# Side chains at a nanobody's interface with a HIT domain protein

How does a binder fit a surface where greasy, polar and charged groups sit close together? That is the problem posed by this site on a HIT domain-containing protein from Thermoplasmatales. It spans helices, strands and loops, and every polar group a binder covers there must give up some of its contact with water.

Target sequence: MYDETCVFCREIANKGNAAFVYGNSNILAFMDNAPIEEGHVLVIPRNHYENIYDVDKDIYLELQLAVKRIAIAIRETLKTDGLNIGQNNGRVANQMVMHYHVHIIPRYYRKKINWERETARIDDLEIIATRIRAGIKEVEL

Starting nanobody: QLQLVESGGGLVQAGGSMRLSCAASRNTPYFNMGWHRQAPGKQRELVAKIFFGVADYADSVKGRFTISRDNTKNTVYLQMNSLKVEDTAVYYCAAREGTSSDPYWGQGTQVTVSS

Folding the sequences together gives this model.
Amino acid sequence: MYDETCVFCREIANKGNAAFVYGNSNILAFMDNAPIEEGHVLVIPRNHYENIYDVDKDIYLELQLAVKRIAIAIRETLKTDGLNIGQNNGRVANQMVMHYHVHIIPRYYRKKINWERETARIDDLEIIATRIRAGIKEVEL
Amino acid sequence: QLQLVESGGGLVQAGGSMRLSCAASRNTPYFNMGWHRQAPGKQRELVAKIFFGVADYADSVKGRFTISRDNTKNTVYLQMNSLKVEDTAVYYCAAREGTSSDPYWGQGTQVTVSS
């Protein structure tokens, strides 16, 4: 299912306008371009589902396995002290793009979260994505 | 630094079939891969693209052309069936990575459909 009004459908799934770390016909994972922290990744179903209530069971399960694989790679490649893995379901819960997505946010001792969420430089995103992609190849689940 | 080499073009009669190949110089699993064409005096237009196993086609070729990809051979294919004289063009392979605005292009291969 494709929704022309959805920025993830248009720009990510259709055009591929992102720094990708993982993908197949069901799941895409890419760098957030306004990251809370360096290495902030989004994981989405390729098809449009608005939130956790809408996503098909098999797609949901596959997406969670991808999240686990990517999280392990991020920890190893970026040497994180921890990770926040979360999702917002509904506008009242601060869901801003109405396409189901899971956040993977690196955390480090003594670093504040940047709630301003400034747009990242494109070159920086591709560099980090390349590191994470290399790390994903080494992950065994 | 990525090179794309098209092959498989030539002369074919209307109603015939032809398969184009695009060999990439390295593995491109994250790339949006596609075929464009340019007829004499016309602008280059998208024919087909494939991204993580999902294909999209121009309306003019839907049902007649099939794009496919073999990542083990770093090759993208365009199977062209029921060819029409209007399909006569130079066909270009294109590859675009991530947020780059400029794709890599091959040199092109001529397809000529005779009536």
């Amino acid at each position: 299912m494709y929704d022309e009004t959805c920025v993830f459908c248009r720009e990510i799934a259709n055009k591929g306008n992102a720094a990708f770390v993982y993908g197949n016909s069901n799941i895409l994972a890419f760098m957030d371009n306004a990251p809370i922290e360096e290495g902030h990744v989004l994981v989405i179903p390729r098809n449009h589902y608005e939130n956790i209530y809408d996503v098909d069971k098999d797609i949901y399960l596959e997406l969670q396995l991808a999240v686990k694989r990517i999280a392990i790679a991020i920890r190893e490649t970026l040497k994180t002290d921890g990770l926040n893995i979360g999702q917002n379901n509904g506008r009242v819960a601060n869901q801003m793009v109405m396409h189901y997505h899971v956040h993977i946010i690196p955390r480090y001792y003594r670093k504040k979260i940047n709630w301003e969420r400034e747009t990242a430089r494109i070159d920086d995103l591709e560099i980090i994505a390349t590191r994470i992609r290399a790390g994903i190849k080494e992950v065994e689940l | 630094q990525l090179q794309l080499v098209e092959s498989g073009g030539g002369l074919v009669q209307a109603g015939g079939s032809m398969r184009l190949s695009c060999a990439a110089s390295r593995n491109t699993p994250y790339f949006n891969m596609g075929w464009h064409r340019q007829a004499p005096g016309k602008q280059r237009e998208l024919v087909a693209k494939i991204f993580f196993g999902v294909a999209d086609y121009a309306d003019s070729v839907k049902g007649r052309f099939t794009i496919s990809r073999d990542n083990t051979k770093n090759t993208v294919y365009l199977q062209m069936n029921s060819l029409k004289v209007e399909d006569t063009a130079v066909y270009y392979c294109a590859a675009r990575e991530g947020t780059s605005s400029d794709p890599y292009w091959g040199q092109g291969t001529q397809v000529t459909v005779s009536s």

Each candidate makes one swap in the baseline, the best design so far, and is ranked against it. All structures and outcomes here come from computation, and none was measured in an experiment. Residues are numbered sequentially along each chain, not by an antibody scheme, and CDR1 to CDR3 are the nanobody's binding loops.

1. What does F52V, a small branched side chain in place of a CDR2 ring, do? Prediction: a loss. Neither the starting nanobody nor this candidate can be placed reliably on the target, so there are no contacts to explain it.

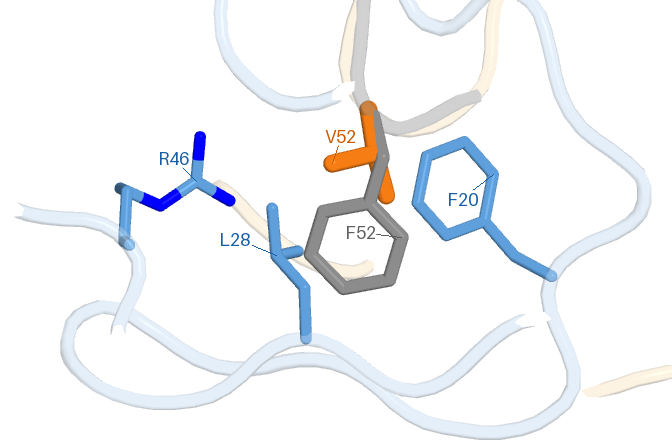
F52V near target F20, L28 and R46, with the old binder laid onto the new pose, the old side chain in gray, the new one in orange and target residues in blue. Only one of the repeated predictions is pictured each time, with dashes for its possible hydrogen bonds; only those that persist from model to model count as bonds in the text.

2. How does G98N fare, giving a CDR3 glycine an amide side chain? Prediction: it loses ground. Asparagine allows the backbone less freedom, but the binding geometry is uncertain before and after, and the cause stays open.

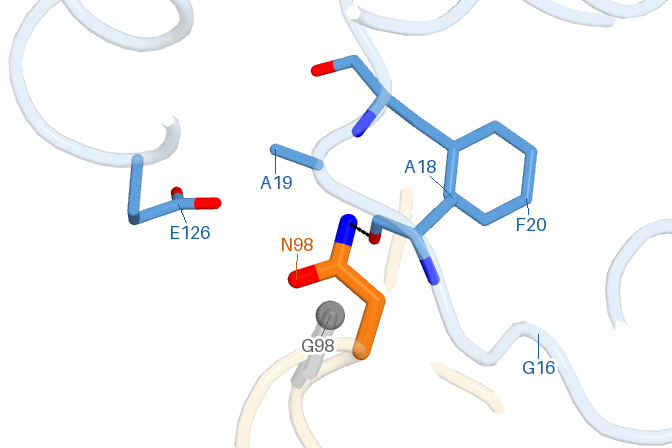
G98N with target G16, A18, A19, F20 and E126.

3. What comes of adding a hydroxyl to a CDR2 ring with F51Y? Prediction: a loss against the baseline. The nanobody has no dependable placement with either ring, so no particular contact can be blamed.

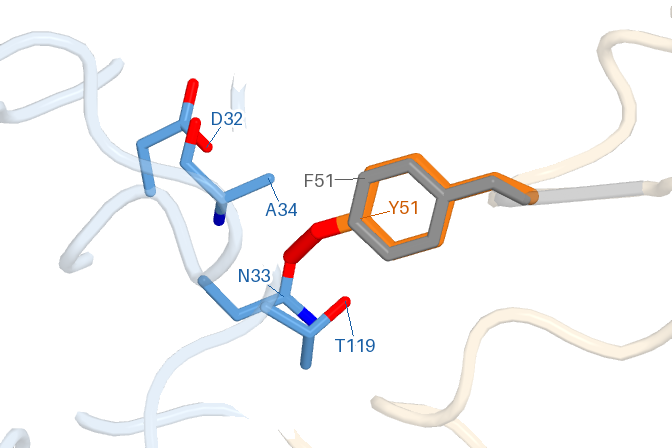
F51Y near target D32, N33, A34 and T119, with the old binder laid onto the new pose.

4. What if Y30G removes a CDR1 side chain altogether? Prediction: the swap comes at a loss. It gives up aromatic surface and may loosen the loop, though neither design has a trustworthy pose to check this against.

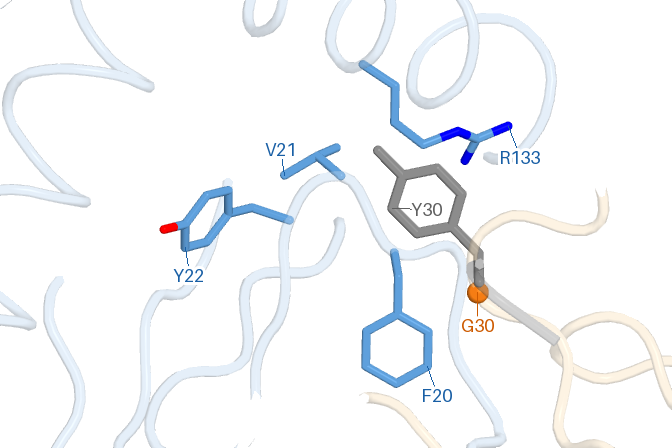
Y30G with target F20, V21, Y22 and R133.

5. How does F51L, trading the ring for a branched hydrocarbon, compare? Prediction: a gain, and this candidate becomes the baseline. The nanobody now takes a defined position, with the L51 backbone hydrogen-bonded to R46 in a target loop. Phenylalanine has the same backbone groups, so leucine may help by fitting where a ring cannot.

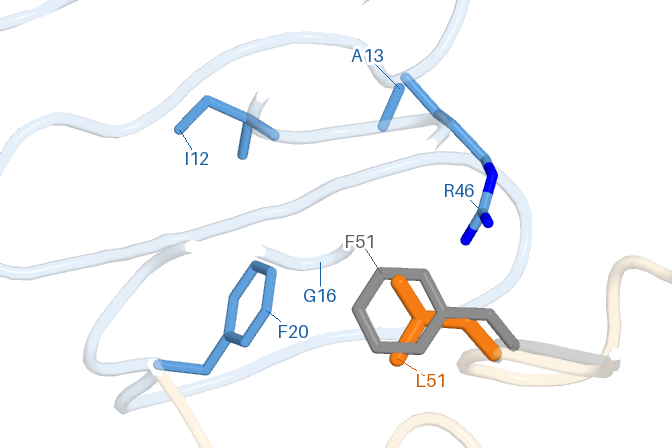
F51L among target I12, A13, G16, F20 and R46.

6. What happens when L51E puts a negative charge there? Prediction: a large loss. The well-defined pose, with its backbone bond to target R46, is gone. Although glutamate might seem a natural partner for arginine, this position probably needs a nonpolar side chain, and burying a carboxylate is costly.

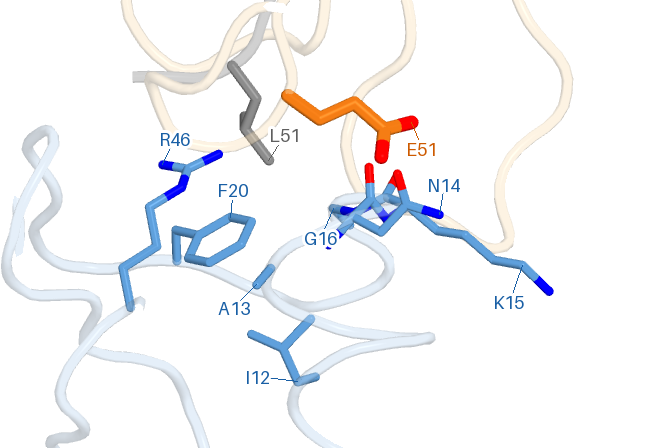
L51E laid onto the earlier pose, near target I12 to G16, F20 and R46.

7. What does leucine do in CDR1, as Y30L? Prediction: a loss. Y30 rests against R133 on a target helix, whereas L30 finds no lasting partner. Elsewhere, binder F31 meets R133, binder L51 reaches target A13 and G16, and binder E97 is no longer close to the like-charged target E126. These changes apparently do not make up for the missing tyrosine.

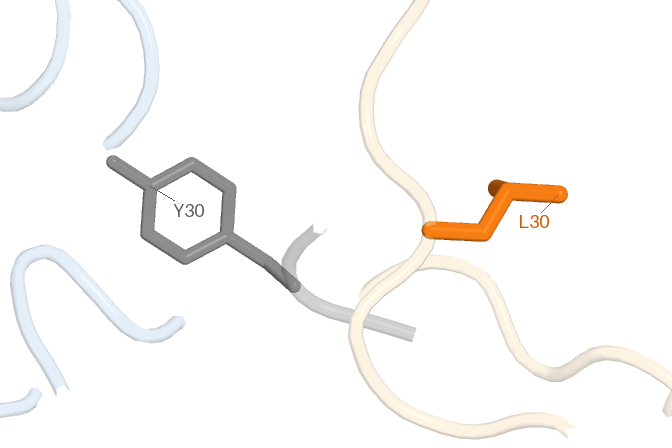
Y30L with the old binder laid onto the new pose and no target residue close enough to draw.

8. What is the effect of P29E, one residue earlier in CDR1? Prediction: a gain, so E29 joins L51 in the baseline. Proline makes no consistent contact, while glutamate just reaches K137 on a target helix. Attraction between opposite charges is a plausible reason, though the contact is light and removing proline's backbone constraint could also matter.

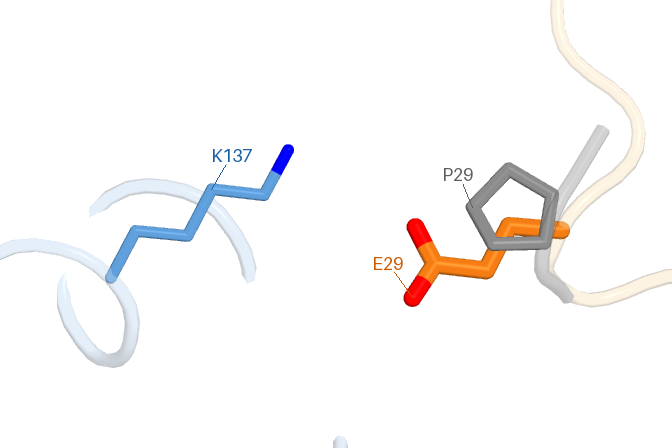
P29E with target K137.

9. How does F52Q, a polar amide in place of the CDR2 ring, rank? Prediction: the loss is large. F52 lies against target F20, G23, N24 and L28, and with glutamine the nanobody cannot be placed with confidence. An amide is probably a poor cover for this largely nonpolar patch.

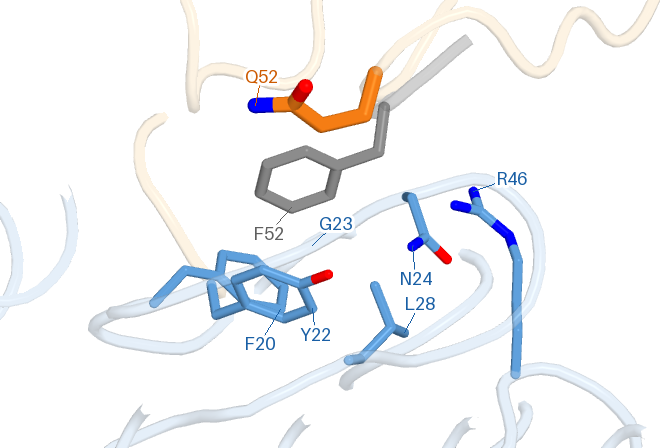
F52Q laid onto the earlier pose, with target F20, Y22, G23, N24, L28 and R46.

10. What does F52V do in the current baseline? Prediction: a loss. Valine keeps target G23, N24 and L28 and adds a backbone hydrogen bond to R46, but misses F20. Binder L51 also leaves F20, and binder N32 loses its hold on target N14 and K15. New contacts from binder Y30 to target Y22 and binder L51 to target G16 do not compensate, suggesting that valine is too small to seat the loop.

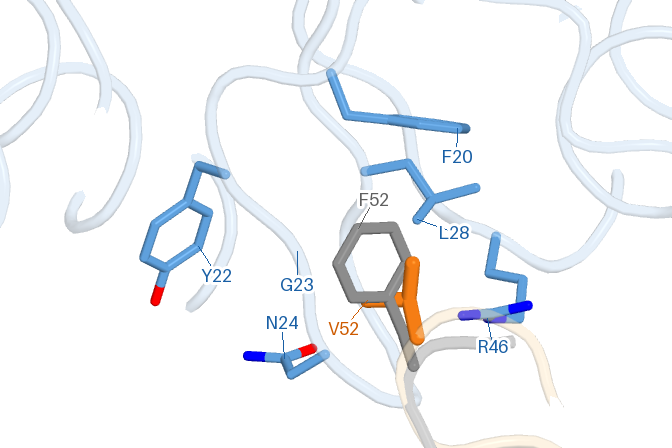
F52V with target F20, Y22, G23, N24, L28 and R46.

11. What follows when E97N turns a CDR3 acid into a shorter, neutral amide? Prediction: a large gain, carried forward with E29 and L51. E97 sits near another negative charge, target E126. N97 only brushes that residue and target G16, A18 and A19, so relief of repulsion is the likely benefit. Binder F52 also gains target Y22 and binder R96 gains K15 and G16, while binder T99 lets go of A18.

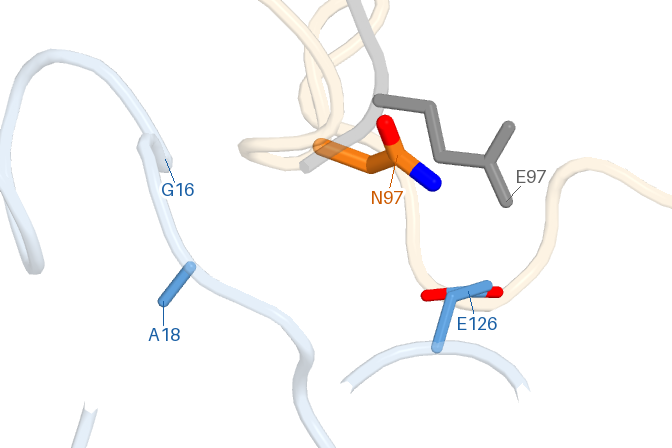
E97N with target G16, A18 and E126.

12. Where does F52M, with its flexible nonpolar chain, land? Prediction: it loses ground. The ring covers target F20, Y22, G23, N24 and L28, of which methionine keeps only G23 and L28, while adding a backbone hydrogen bond to R46. The patch seems to reward a broad, flat shape as well as greasiness.

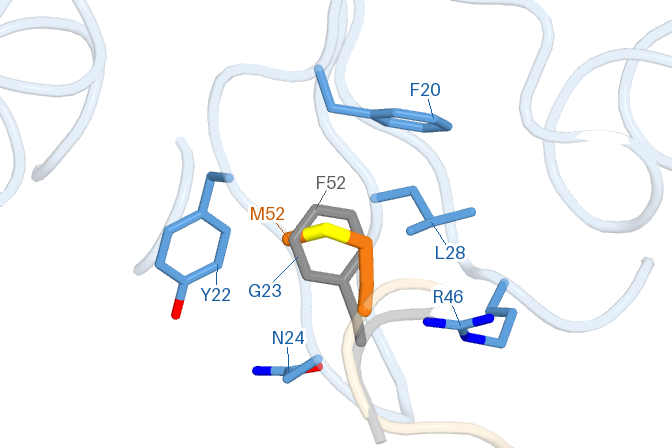
F52M with target F20, Y22, G23, N24, L28 and R46.

13. What does added bulk in CDR3 do, as G98V? Prediction: a loss. Glycine skims target G16, N17, A18 and I122. Valine presses against N17, A18, A19 and I122, and binder F52 gains a backbone bond to target R46, but binder R96 slips off G16 and N17. Since asparagine also lost here, the loop may depend on glycine's small size or flexibility.

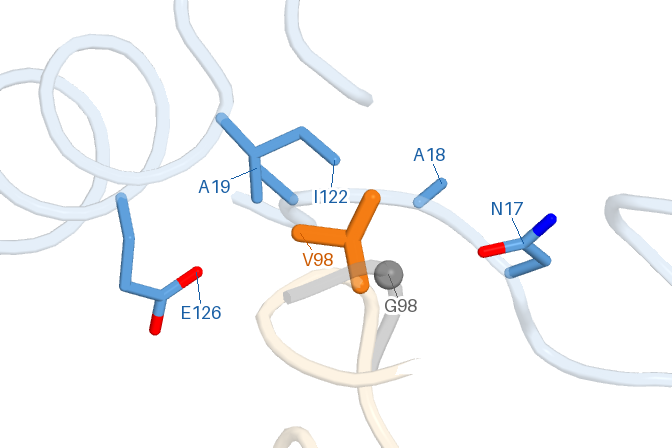
G98V with target N17, A18, A19, I122 and E126.

14. How does F52Q fare now that N97 is in place? Prediction: again a large loss. The ring's contacts with target F20, Y22, G23, N24 and L28 give way to an uncertain pose. The change in CDR3 apparently cannot stand in for this nonpolar packing.

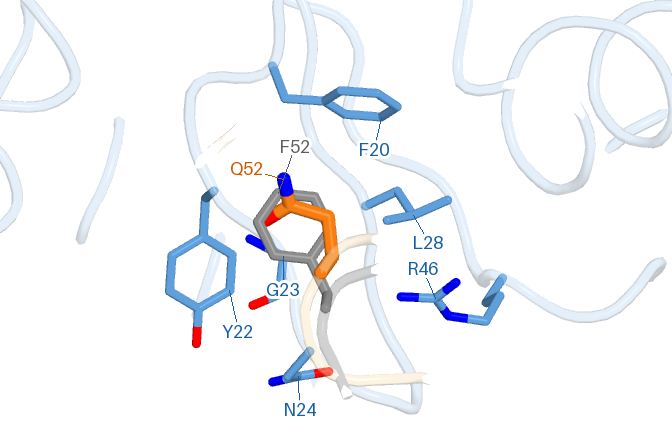
F52Q laid onto the earlier pose, beside target F20, Y22, G23, N24, L28 and R46.

15. What if R96Q removes a positive charge from CDR3? Prediction: essentially no change, and the baseline keeps arginine. R96 lies along target K15, G16 and N17 and hydrogen-bonds to N17. Glutamine only grazes them, and binder T99 loses target I122. The contacts alone do not explain the tie, though removing a positive charge near K15 might offset the lost packing.

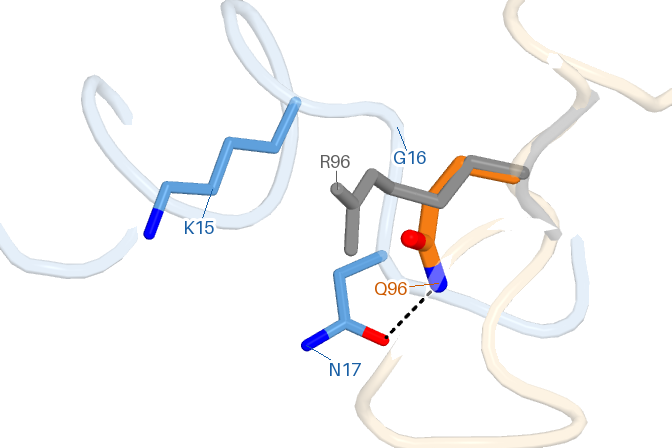
R96Q with target K15, G16 and N17.

16. How does N97M, still neutral but longer and nonpolar, compare? Prediction: a loss. Of asparagine's light contacts with target G16, A18, A19 and E126, only E126 remains. Binder G98 gains a backbone hydrogen bond with A18, but binder R96 no longer rests on G16 and N17. Beyond neutrality, a compact polar group may suit this spot.

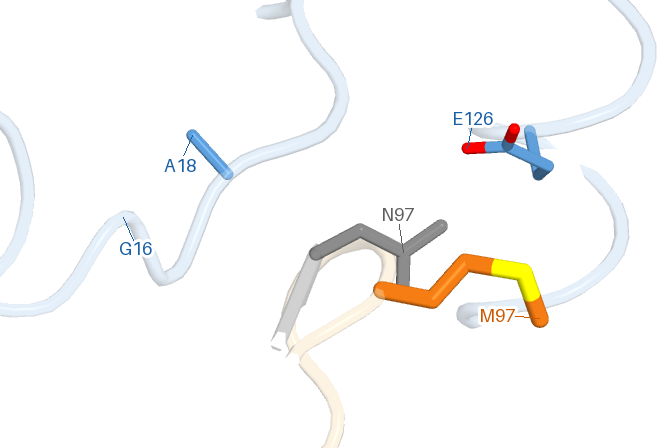
N97M with target G16, A18 and E126.

17. What comes of T99I, which replaces a CDR3 hydroxyl with hydrocarbon? Prediction: the result is a loss. Both side chains sit against target I122 and E126, while binder R96 loses target G16. Threonine may be the better match for a mixed surface, offering both a methyl and a hydroxyl.

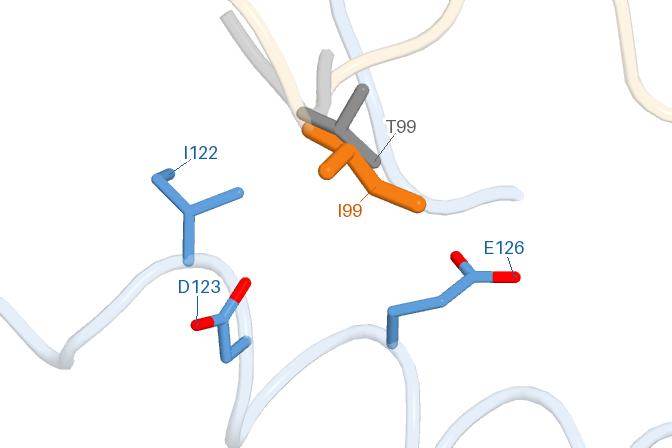
T99I with target I122, D123 and E126.

18. What does isoleucine do in CDR1, as Y30I? Prediction: a large loss. Y30 nestles against target F20, V21 and R133, whereas I30 holds no stable contact, and binder R96 loses its packing with target K15, G16 and N17. With glycine and leucine also losing here, tyrosine's reach and flat ring probably matter.

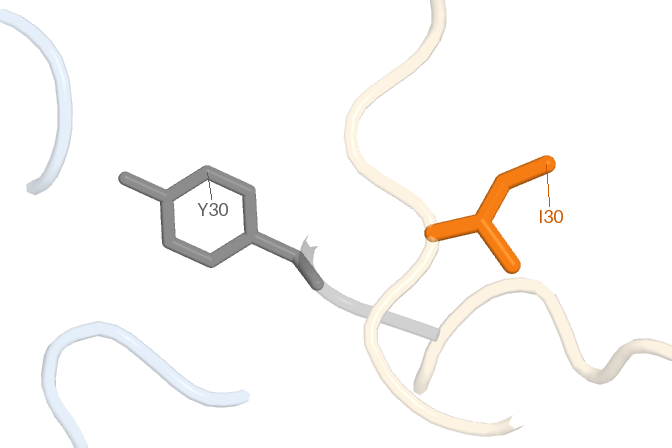
Y30I with the old binder laid onto the new pose and no target residue near enough to show.

## The best design

The best candidate carries P29E, F51L and E97N. It ranks far above the start, and its interface is predicted with confidence.

Final sequence: QLQLVESGGGLVQAGGSMRLSCAASRNTEYFNMGWHRQAPGKQRELVAKILFGVADYADSVKGRFTISRDNTKNTVYLQMNSLKVEDTAVYYCAARNGTSSDPYWGQGTQVTVSS

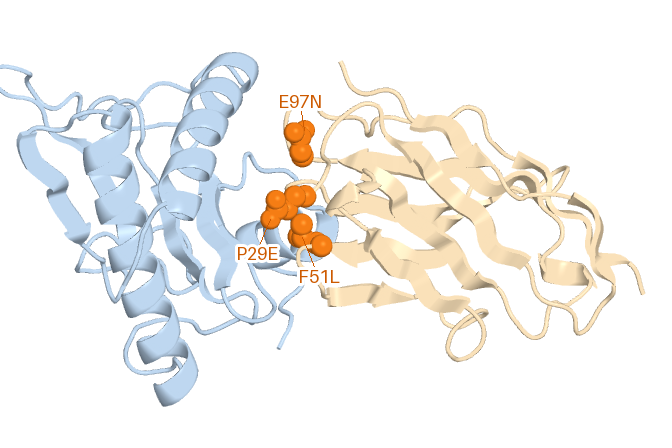
The final complex, with the target in pale blue, the binder in pale orange and the side chains that differ from the start as orange spheres.

## What this target wants

The predictions favor aromatic rings at binder positions 30 and 52, both touching target F20. Y30 also meets target V21 and R133, and F52 covers Y22, G23, N24 and L28. Every replacement tried at either position is a predicted loss. Binder position 51, also against F20, does best with leucine, ahead of a ring or an acid.

Charge should match the local surface. Binder E29 forms a salt bridge with target K137 in the final model, while position 97, near target E126, favors a small neutral amide. Next along CDR3, glycine is preferred at 98 and threonine at 99, whereas 96 accepts arginine or glutamine. Binder N32 and K49 hydrogen-bond to the target backbone around N14, and binder V54 rests on target S25 and R46, but no swap tests these positions.

The predictions argue against a polar amide at 52, an acid at 51 or 97, giving up the ring at 30, and greasy bulk at 97 to 99, even when it adds contact.